# Editing a minibinder against the UPF0102 protein FTW19_04170

The surface this binder covers on FTW19_04170, a UPF0102 protein from Acidobacteriota, brings together a leucine-rich N-terminal helix, a patch of strands bearing a tryptophan, and a helix and loop with several aromatic side chains. Every structure and binding outcome here comes from a model's prediction, and none has been measured.

Target sequence: MPGLQQHTLLWLEQLASMLGRRPSQPKHLRVGERGEDAAFWHLRRHGYTVVARRWRWAGVPGGDVDIIAWHGPTLCFIEVKTRSKRDLVPAEFAVDDPKQRMLRRLASAYVRHFPDKVRDSIVIRFDVVSVYLNETACELMEGAF

Starting binder, 66 residues: SEAEIRRAARELIEEGDRRFFDEDVEPPEDDGGSIMLASMYAQLREALEAGNLALVRLLLKIIRSQ

This is the structural model for those sequences.
């Protein structure tokens, strides 16, 4: 399962950081990656527990989930939108229907890795984080779709 | 109680270290169940450090159901 191999590598990197060594961050950042980093830190400041970034699954080609994180006991699948202006498109227009369907399929694939017995007890949610790099600001919309 | 939940979490974290994360332990096999189980132990550590006790309680339930 190729997607699980990539997921495993991501987890190993995170686990090394948890063993008391300083966190390792990517050395090269692009504009989109800077937006995702800003979202990551914003989520952590607001009590989210991030468990995966840029998660892909071979059975759902064509995209990834930008951030997977727990907010309390709710598992959130989070899309990061980097914006230059505050002329916000309402959340229902921020992620178009094909993207929403892909994210729901990715979320389903992620949840299927949990034991069958407990899958129904996992509450999921889809959130959007808008990042305004020139204002160093983030806006979180919980349950955007 | 919170103290009992934190103690249970610490015990499972030590178990996860022995099963998955000690230097002598081979990586889990490339199957989704084993990788997710290792992942859940790592998530439990993160949740405890963050003080997210609702998540700790949920993860304790999930891991022990194995």
């Amino acid at each position: 399962m190729p997607g699980l191999q990539q997921h495993t590598l991501l987890w190993l990197e995170q686990l090394a950081s948890m063993l008391g060594r300083r966190p390792s961050q990517p050395k090269h950042l692009r504009v989109g990656e800077r937006g995702e980093d800003a979202a990551f830190w914003h989520l952590r400041r607001h009590g989210y527990t991030v468990v995966a970034r840029r998660w892909r699954w071979a059975g759902v080609p064509g995209g990834d989930v930008d951030i997977i994180a727990w907010h309390g006991p709710t598992l959130c699948f989070i899309e990061v939108k980097t914006r230059s202006k505050r002329d916000l498109v309402p959340a229902e227009f921020a992620v178009d229907d094909p993207k929403q369907r892909m994210l729901r399929r990715l979320a389903s694939a992620y949840v299927r890795h949990f034991p069958d017995k407990v899958r129904d007890s996992i509450v999921i949610r889809f959130d959007v984080v808008s990042v305004y790099l020139n204002e160093t600001a983030c806006e979180l919309m919980e349950g955007a779709f | 109680s919170e103290a009992e939940i934190r103690r249970a979490a610490r015990e499972l974290i030590e178990e996860g270290d022995r099963r998955f994360f000690d230097e002598d332990v081979e990586p889990p096999e490339d199957d989704g169940g084993s990788i997710m189980l290792a992942s859940m132990y790592a998530q439990l550590r993160e949740a405890l450090e963050a003080g997210n006790l609702a998540l700790v309680r949920l993860l304790l339930k999930i891991i022990r159901s194995q």

At the start, binder helix 2 reaches from target T8, W11 and M18 across to W70 and F114, while helix 3 lies along target W70, P73 and P115. Each design is built on the best one so far, the baseline, and compared with it.

## S39N/N52D/I62Q

S39N/N52D/I62Q is predicted to be a large regression from the baseline. In helix 2, residue 39 leaves target W11 and hydrogen bonds to W70 and Y110. Loop residue 52 trades its bond to the target's G72 backbone for a salt bridge with R53. In helix 3, residue 62 leaves the hydrophobic target patch of F114, P115 and V118 for T49. The new polar contacts belong to a different pose, so they are no simple addition to the old interface.

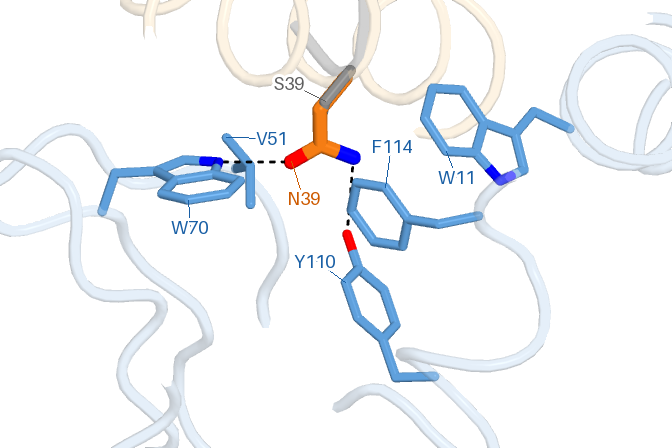
S39N near target W11, W70, Y110 and F114, with the old binder laid onto the new pose, the old side chain gray, the new one orange and target residues blue. Each close-up shows one of several predicted models, with close polar atoms joined by dashes; the description keeps to bonds found in a majority of the models.

## M36P/I62Y/Q66R

Per the model, binding falls sharply after M36P/I62Y/Q66R. Binder M36 had rested against target Y110, H113 and F114, with I62 and Q66 meeting target P115. The edited binder cannot be placed reliably. Proline may disturb helix 2, and the larger tyrosine and arginine may fit poorly, but their effects cannot be separated.

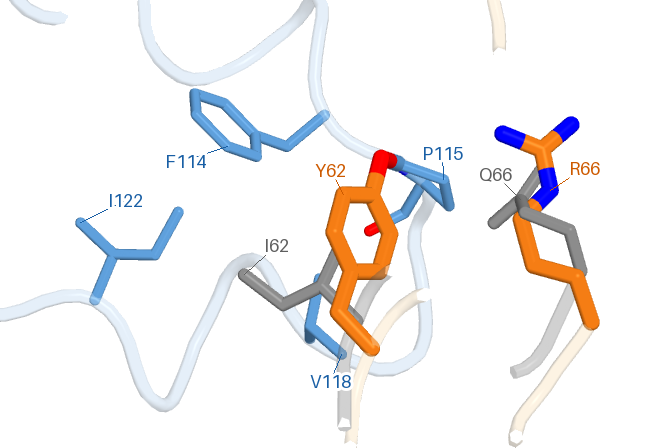
I62Y and Q66R with target F114, P115, V118 and I122.

## I35L/E46I

For this binder, I35L/E46I greatly hinders predicted binding. The binder docks differently: residue 35 moves from target T8 to A52 and W55, and residue 46 from target M18 and T49 to W70, G72 and P73. Replacing a charge with a hydrophobic group on helix 2 may encourage this rearrangement.

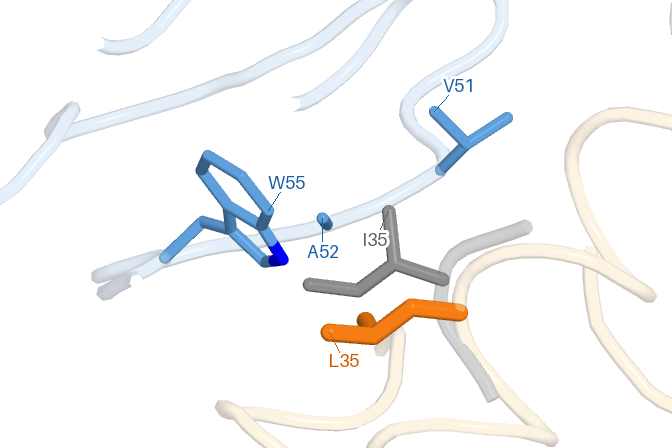
I35L near target V51, A52 and W55, with the old binder laid onto the new pose.

## A42V/E46D/A47E

A42V/E46D/A47E is expected to yield a much looser binder. These helix 2 positions had faced target M18 and T49, and no dependable pose emerges afterward. Valine and aspartate both favor helices less than the residues they replace, which could contribute.

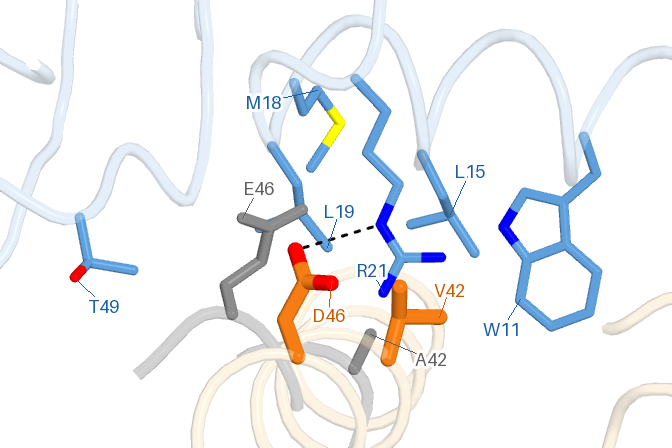
E46D and A42V with target W11, L15, M18 and T49.

## G32D/S39A/Q43F

With G32D/S39A/Q43F, the modelled binder engages the target far less readily. Binder G32 had grazed target L4 and H113, S39 lay against target W11, and Q43 hydrogen bonded to target W70. The new placement is uncertain, but a phenylalanine side chain cannot replace that bond.

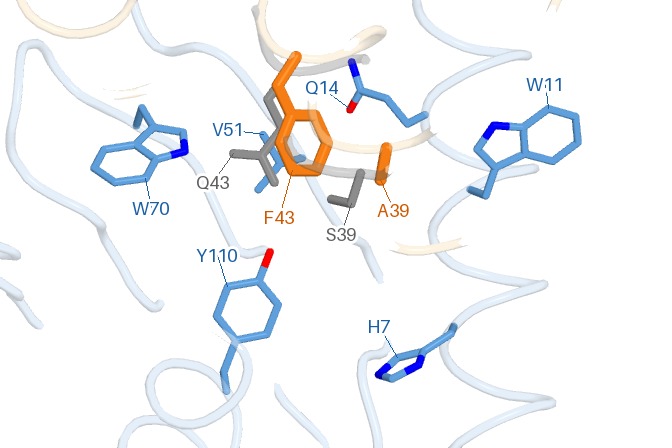
Q43F and S39A with target W11, V51, W70 and Y110.

## S34R

S34R alone is a large predicted step back from the baseline. This helix 2 serine has no consistent target partner, and the arginine version finds no reliable pose. The contacts do not explain the loss.

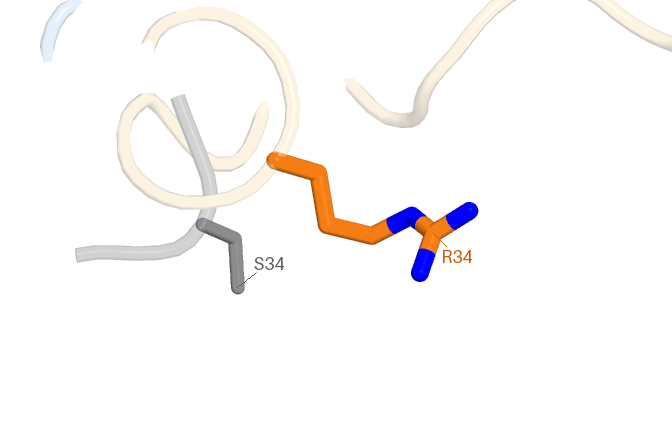
S34R, with no target residue close enough to draw.

## D31N

Computed binding moves upward after D31N, and this design becomes the baseline. The loop residue only brushes the target, at L4 before and R21 after. The pose shifts, however, bringing binder I35 onto target M18 and L19, and binder M36 onto L19 too. Removing the negative charge may help indirectly, by letting helix 2 settle against these hydrophobic side chains.

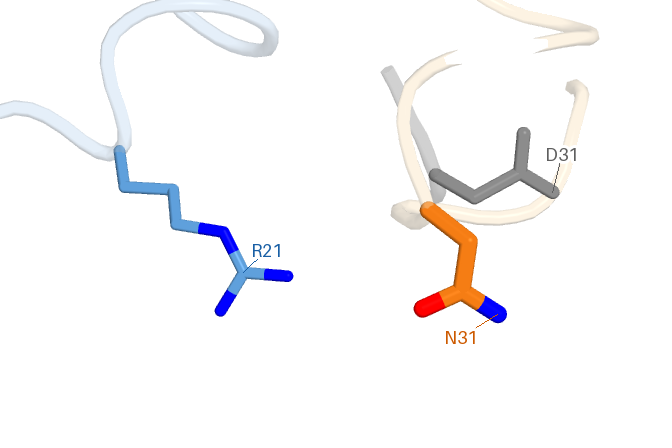
D31N with target R21.

## Q43L

Q43L strongly hinders binding in the model. In the baseline, this glutamine touches target L12 and V51 and hydrogen bonds to W70 and Y110. Leucine still meets W70 but can make neither bond. The pose shifts, separating binder F21 from target L15, and binder I35 and M36 from target L19. Despite its greasy surroundings, this spot appears to need a polar tip.

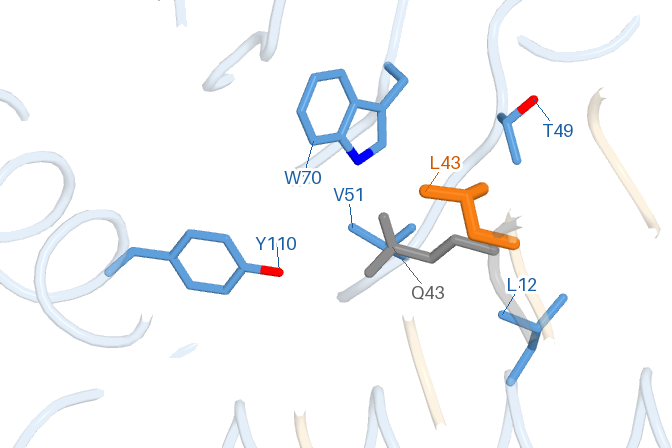
Q43L with target L12, V51, W70 and Y110.

## S34R/A42L/Q66A

Applied to the baseline, S34R/A42L/Q66A gives a binder predicted to be looser. Residue 34 still has no regular partner, residue 42 switches from target L12 to L15, and the shortened residue 66 keeps only a faint touch on target P115. Binder Q43 and E46 also lose target L12. No single edit can take the blame.

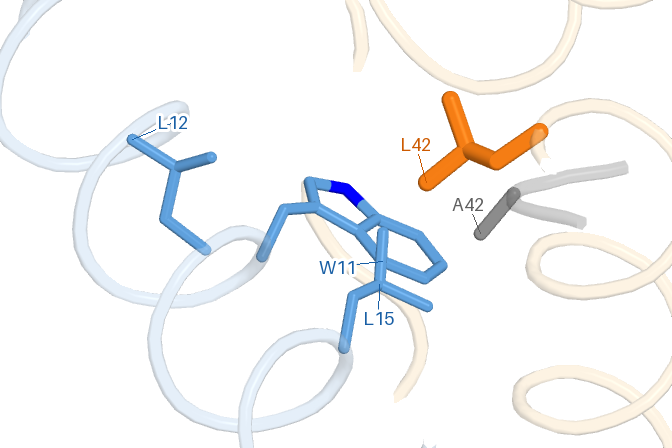
A42L with target W11, L12 and L15.

## N52Q

Carrying N52Q, the design is expected to bind less readily. The loop asparagine had hydrogen bonded to target T49 and the G72 backbone. Glutamine bonds instead to the backbone of target G47, and in the shifted pose binder M36 loses target L19 and F114. Helix 3 gains some packing, yet the extra methylene seems to put the amide out of register.

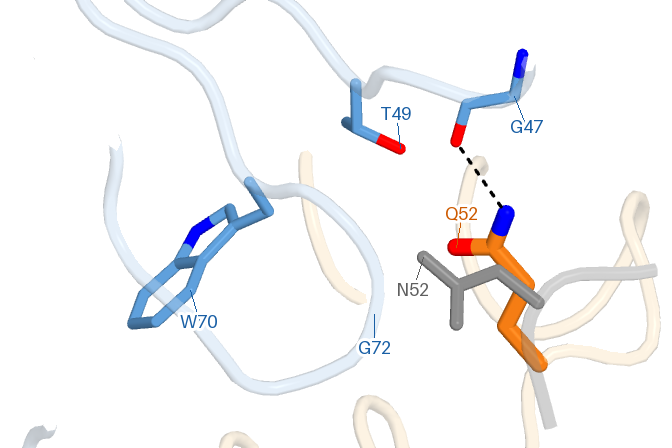
N52Q with target G47, T49, W70 and G72.

## P28I/N52Q

P28I/N52Q is a predicted regression from the baseline. Loop residue 28 loses its light touch on target M18, and residue 52 again exchanges target T49 and G72 for G47. The pose shifts, and binder F21, M36 and M40 lose target L15, L19 and P115, respectively. The repeated switch suggests that side chain length matters at position 52.

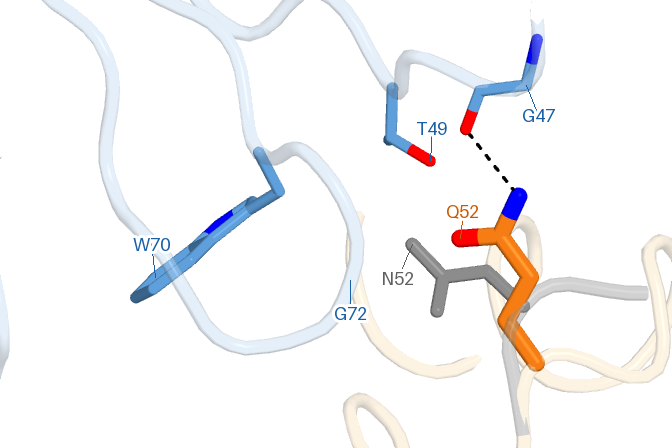
N52Q in the paired design, with target G47, T49, W70 and G72.

## M40E/R45E

Modelled binding drops steeply after M40E/R45E. Binder M40 had covered target F114 and P115, while R45 lay along target T8 and W11. The binder adopts another pose, in which neither glutamate holds a contact. Carboxylates are probably poor substitutes for the packing supplied by methionine and the long arginine side chain.

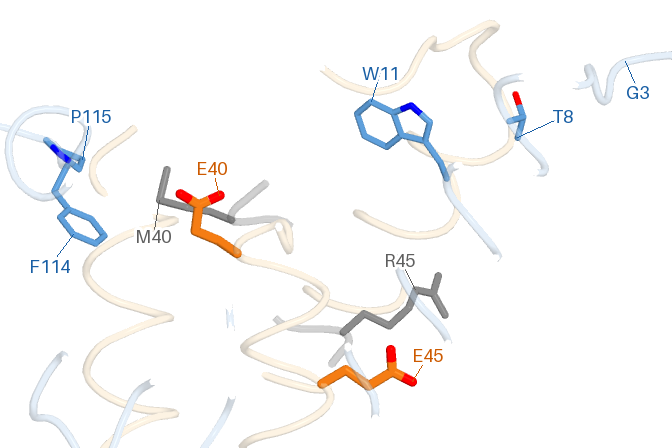
R45E and M40E with target T8, W11, F114 and P115.

## D17M/I35L

D17M/I35L is predicted to hinder binding severely. Helix 1 residue 17 loses a glancing contact with target W11, and residue 35 comes away from target L15, M18 and L19. Binder Q43 also loses its bond to target Y110. Isoleucine's branching may suit this surface better than leucine's, although both designs containing I35L carry a second edit.

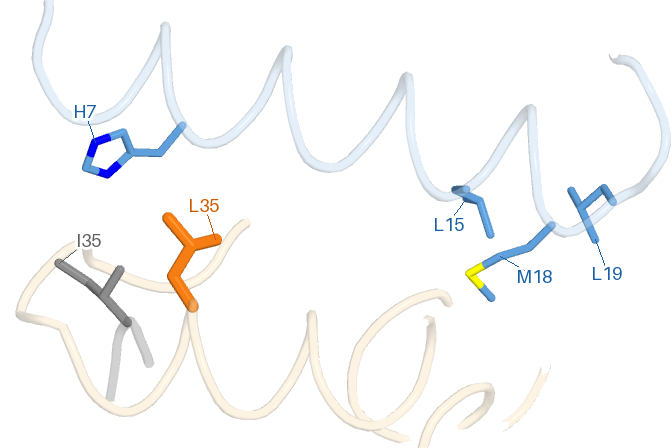
I35L with target H7, L15, M18 and L19.

## D17K/E46L/E49N

D17K/E46L/E49N yields a far looser binder in the model. Binder E46 had formed a salt bridge with target R44 and leaned on L12 and T49; leucine merely skims T49. Binder residues 17 and 49 lose touch with target W11 and Q5, respectively. The missing charge pair is a plausible contributor.

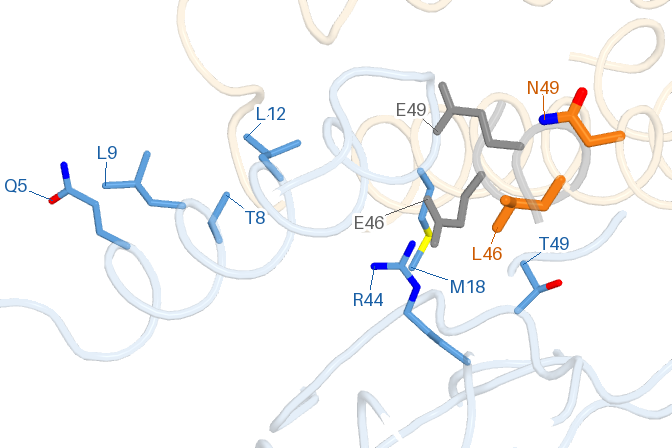
E46L and E49N with target Q5, L12, R44 and T49.

## P28I/M40L/A42L

With P28I/M40L/A42L, the design is predicted to bind more readily, and these edits join D31N in the baseline. Where alanine 42 reached only target L12, leucine spans T8, W11 and L12. Binder L40 keeps target F114 but gives up P115, and I28 lightly meets target W11 and L15. Binder D30 also gains a salt bridge with target R21.

Fuller packing against the target's N-terminal helix may outweigh a few lost contacts. Still, P28I and A42L each appeared in a design that fared worse, so the credit belongs to the combination.

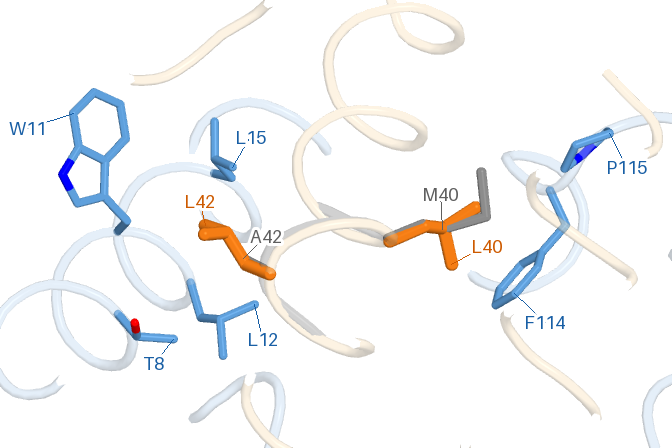
A42L and M40L with target T8, W11, L12, F114 and P115.

## E46Q/L59I

E46Q/L59I is a large computed regression from the baseline. Residue 46 gives up target L9 and the R44 salt bridge to rest on T49, while helix 3 residue 59 loses its marginal contact with target W70. The bridge from binder D30 to target R21 also disappears. Glutamine preserves glutamate's size, which points to the charge, though L59I may contribute.

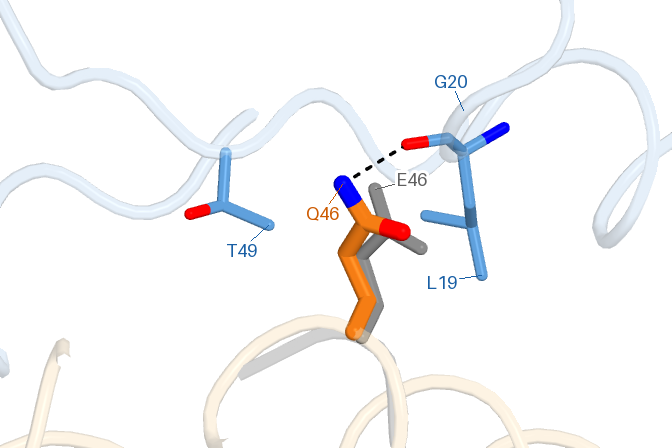
E46Q near target L19, G20 and T49, with the old binder laid onto the new pose.

## G33P/A50G

Per the model, binding rises after G33P/A50G, and both edits are kept. Neither new residue contacts the target consistently, and alanine 50 had only brushed target T49. Nearby, binder N52 regains its hydrogen bond to target T49, and binder A54 settles onto target G72. Proline may steady the start of helix 2 while glycine eases the turn at its end, but neither edit is tested alone.

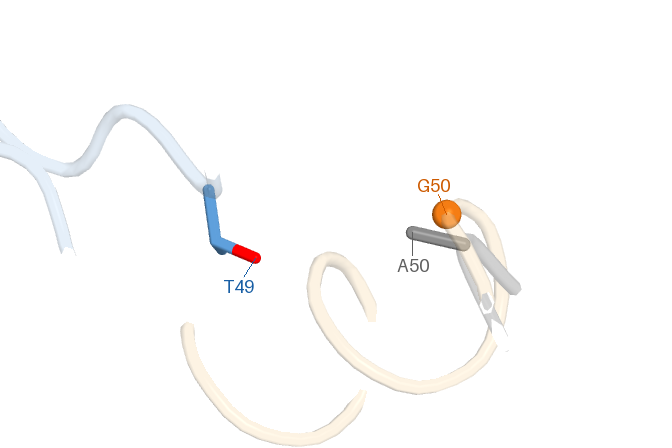
A50G with target T49.

## The resulting binder

The best design carries P28I/D31N/G33P/M40L/A42L/A50G. It is predicted to bind far better than the start, with a confidently modelled interface.

Final sequence: SEAEIRRAARELIEEGDRRFFDEDVEPIEDNGPSIMLASLYLQLREALEGGNLALVRLLLKIIRSQ

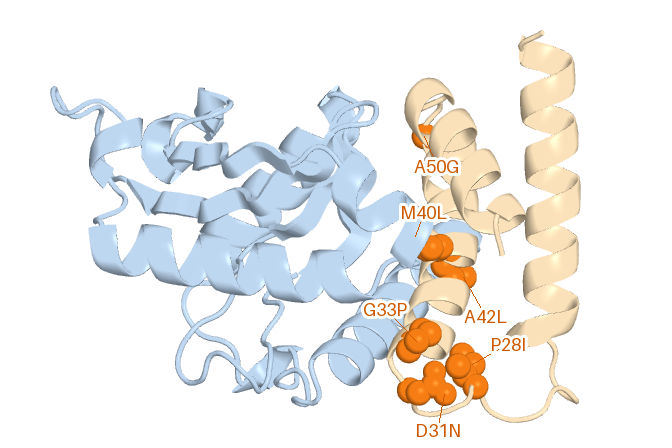
The final complex, with the target pale blue, the binder pale orange and side chains that differ from the start as orange spheres.

## What this target wants

The predictions favor a hydrophobic face on binder helix 2. I35 covers target L15, M18 and L19; L42 covers target T8, W11 and L12; and M36 and L40 meet target F114. On either side, aromatic binder F21 rests on target W11 and L15, while the aliphatic L55, L58 and I62 of helix 3 run from target W70 and P73 to P115 and V118.

They also favor precisely placed polar groups on the binder: glutamine at 43 for target W70 and Y110, glutamate at 46 for target R44, and the short asparagine at 52 for target T49 and G72. Aspartate at 30 pairs with target R21, though it is never varied.

The model argues most directly against leucine at binder position 43, glutamine at 52 and arginine at 34. Combined edits also suggest leaving I35, E46 and I62 alone and avoiding acids at 40 and 45. Around those anchors, the predictions favor a neutral amide at 31 and proline at 33 paired with glycine at 50, residues that hardly touch the target but may position the ones that do.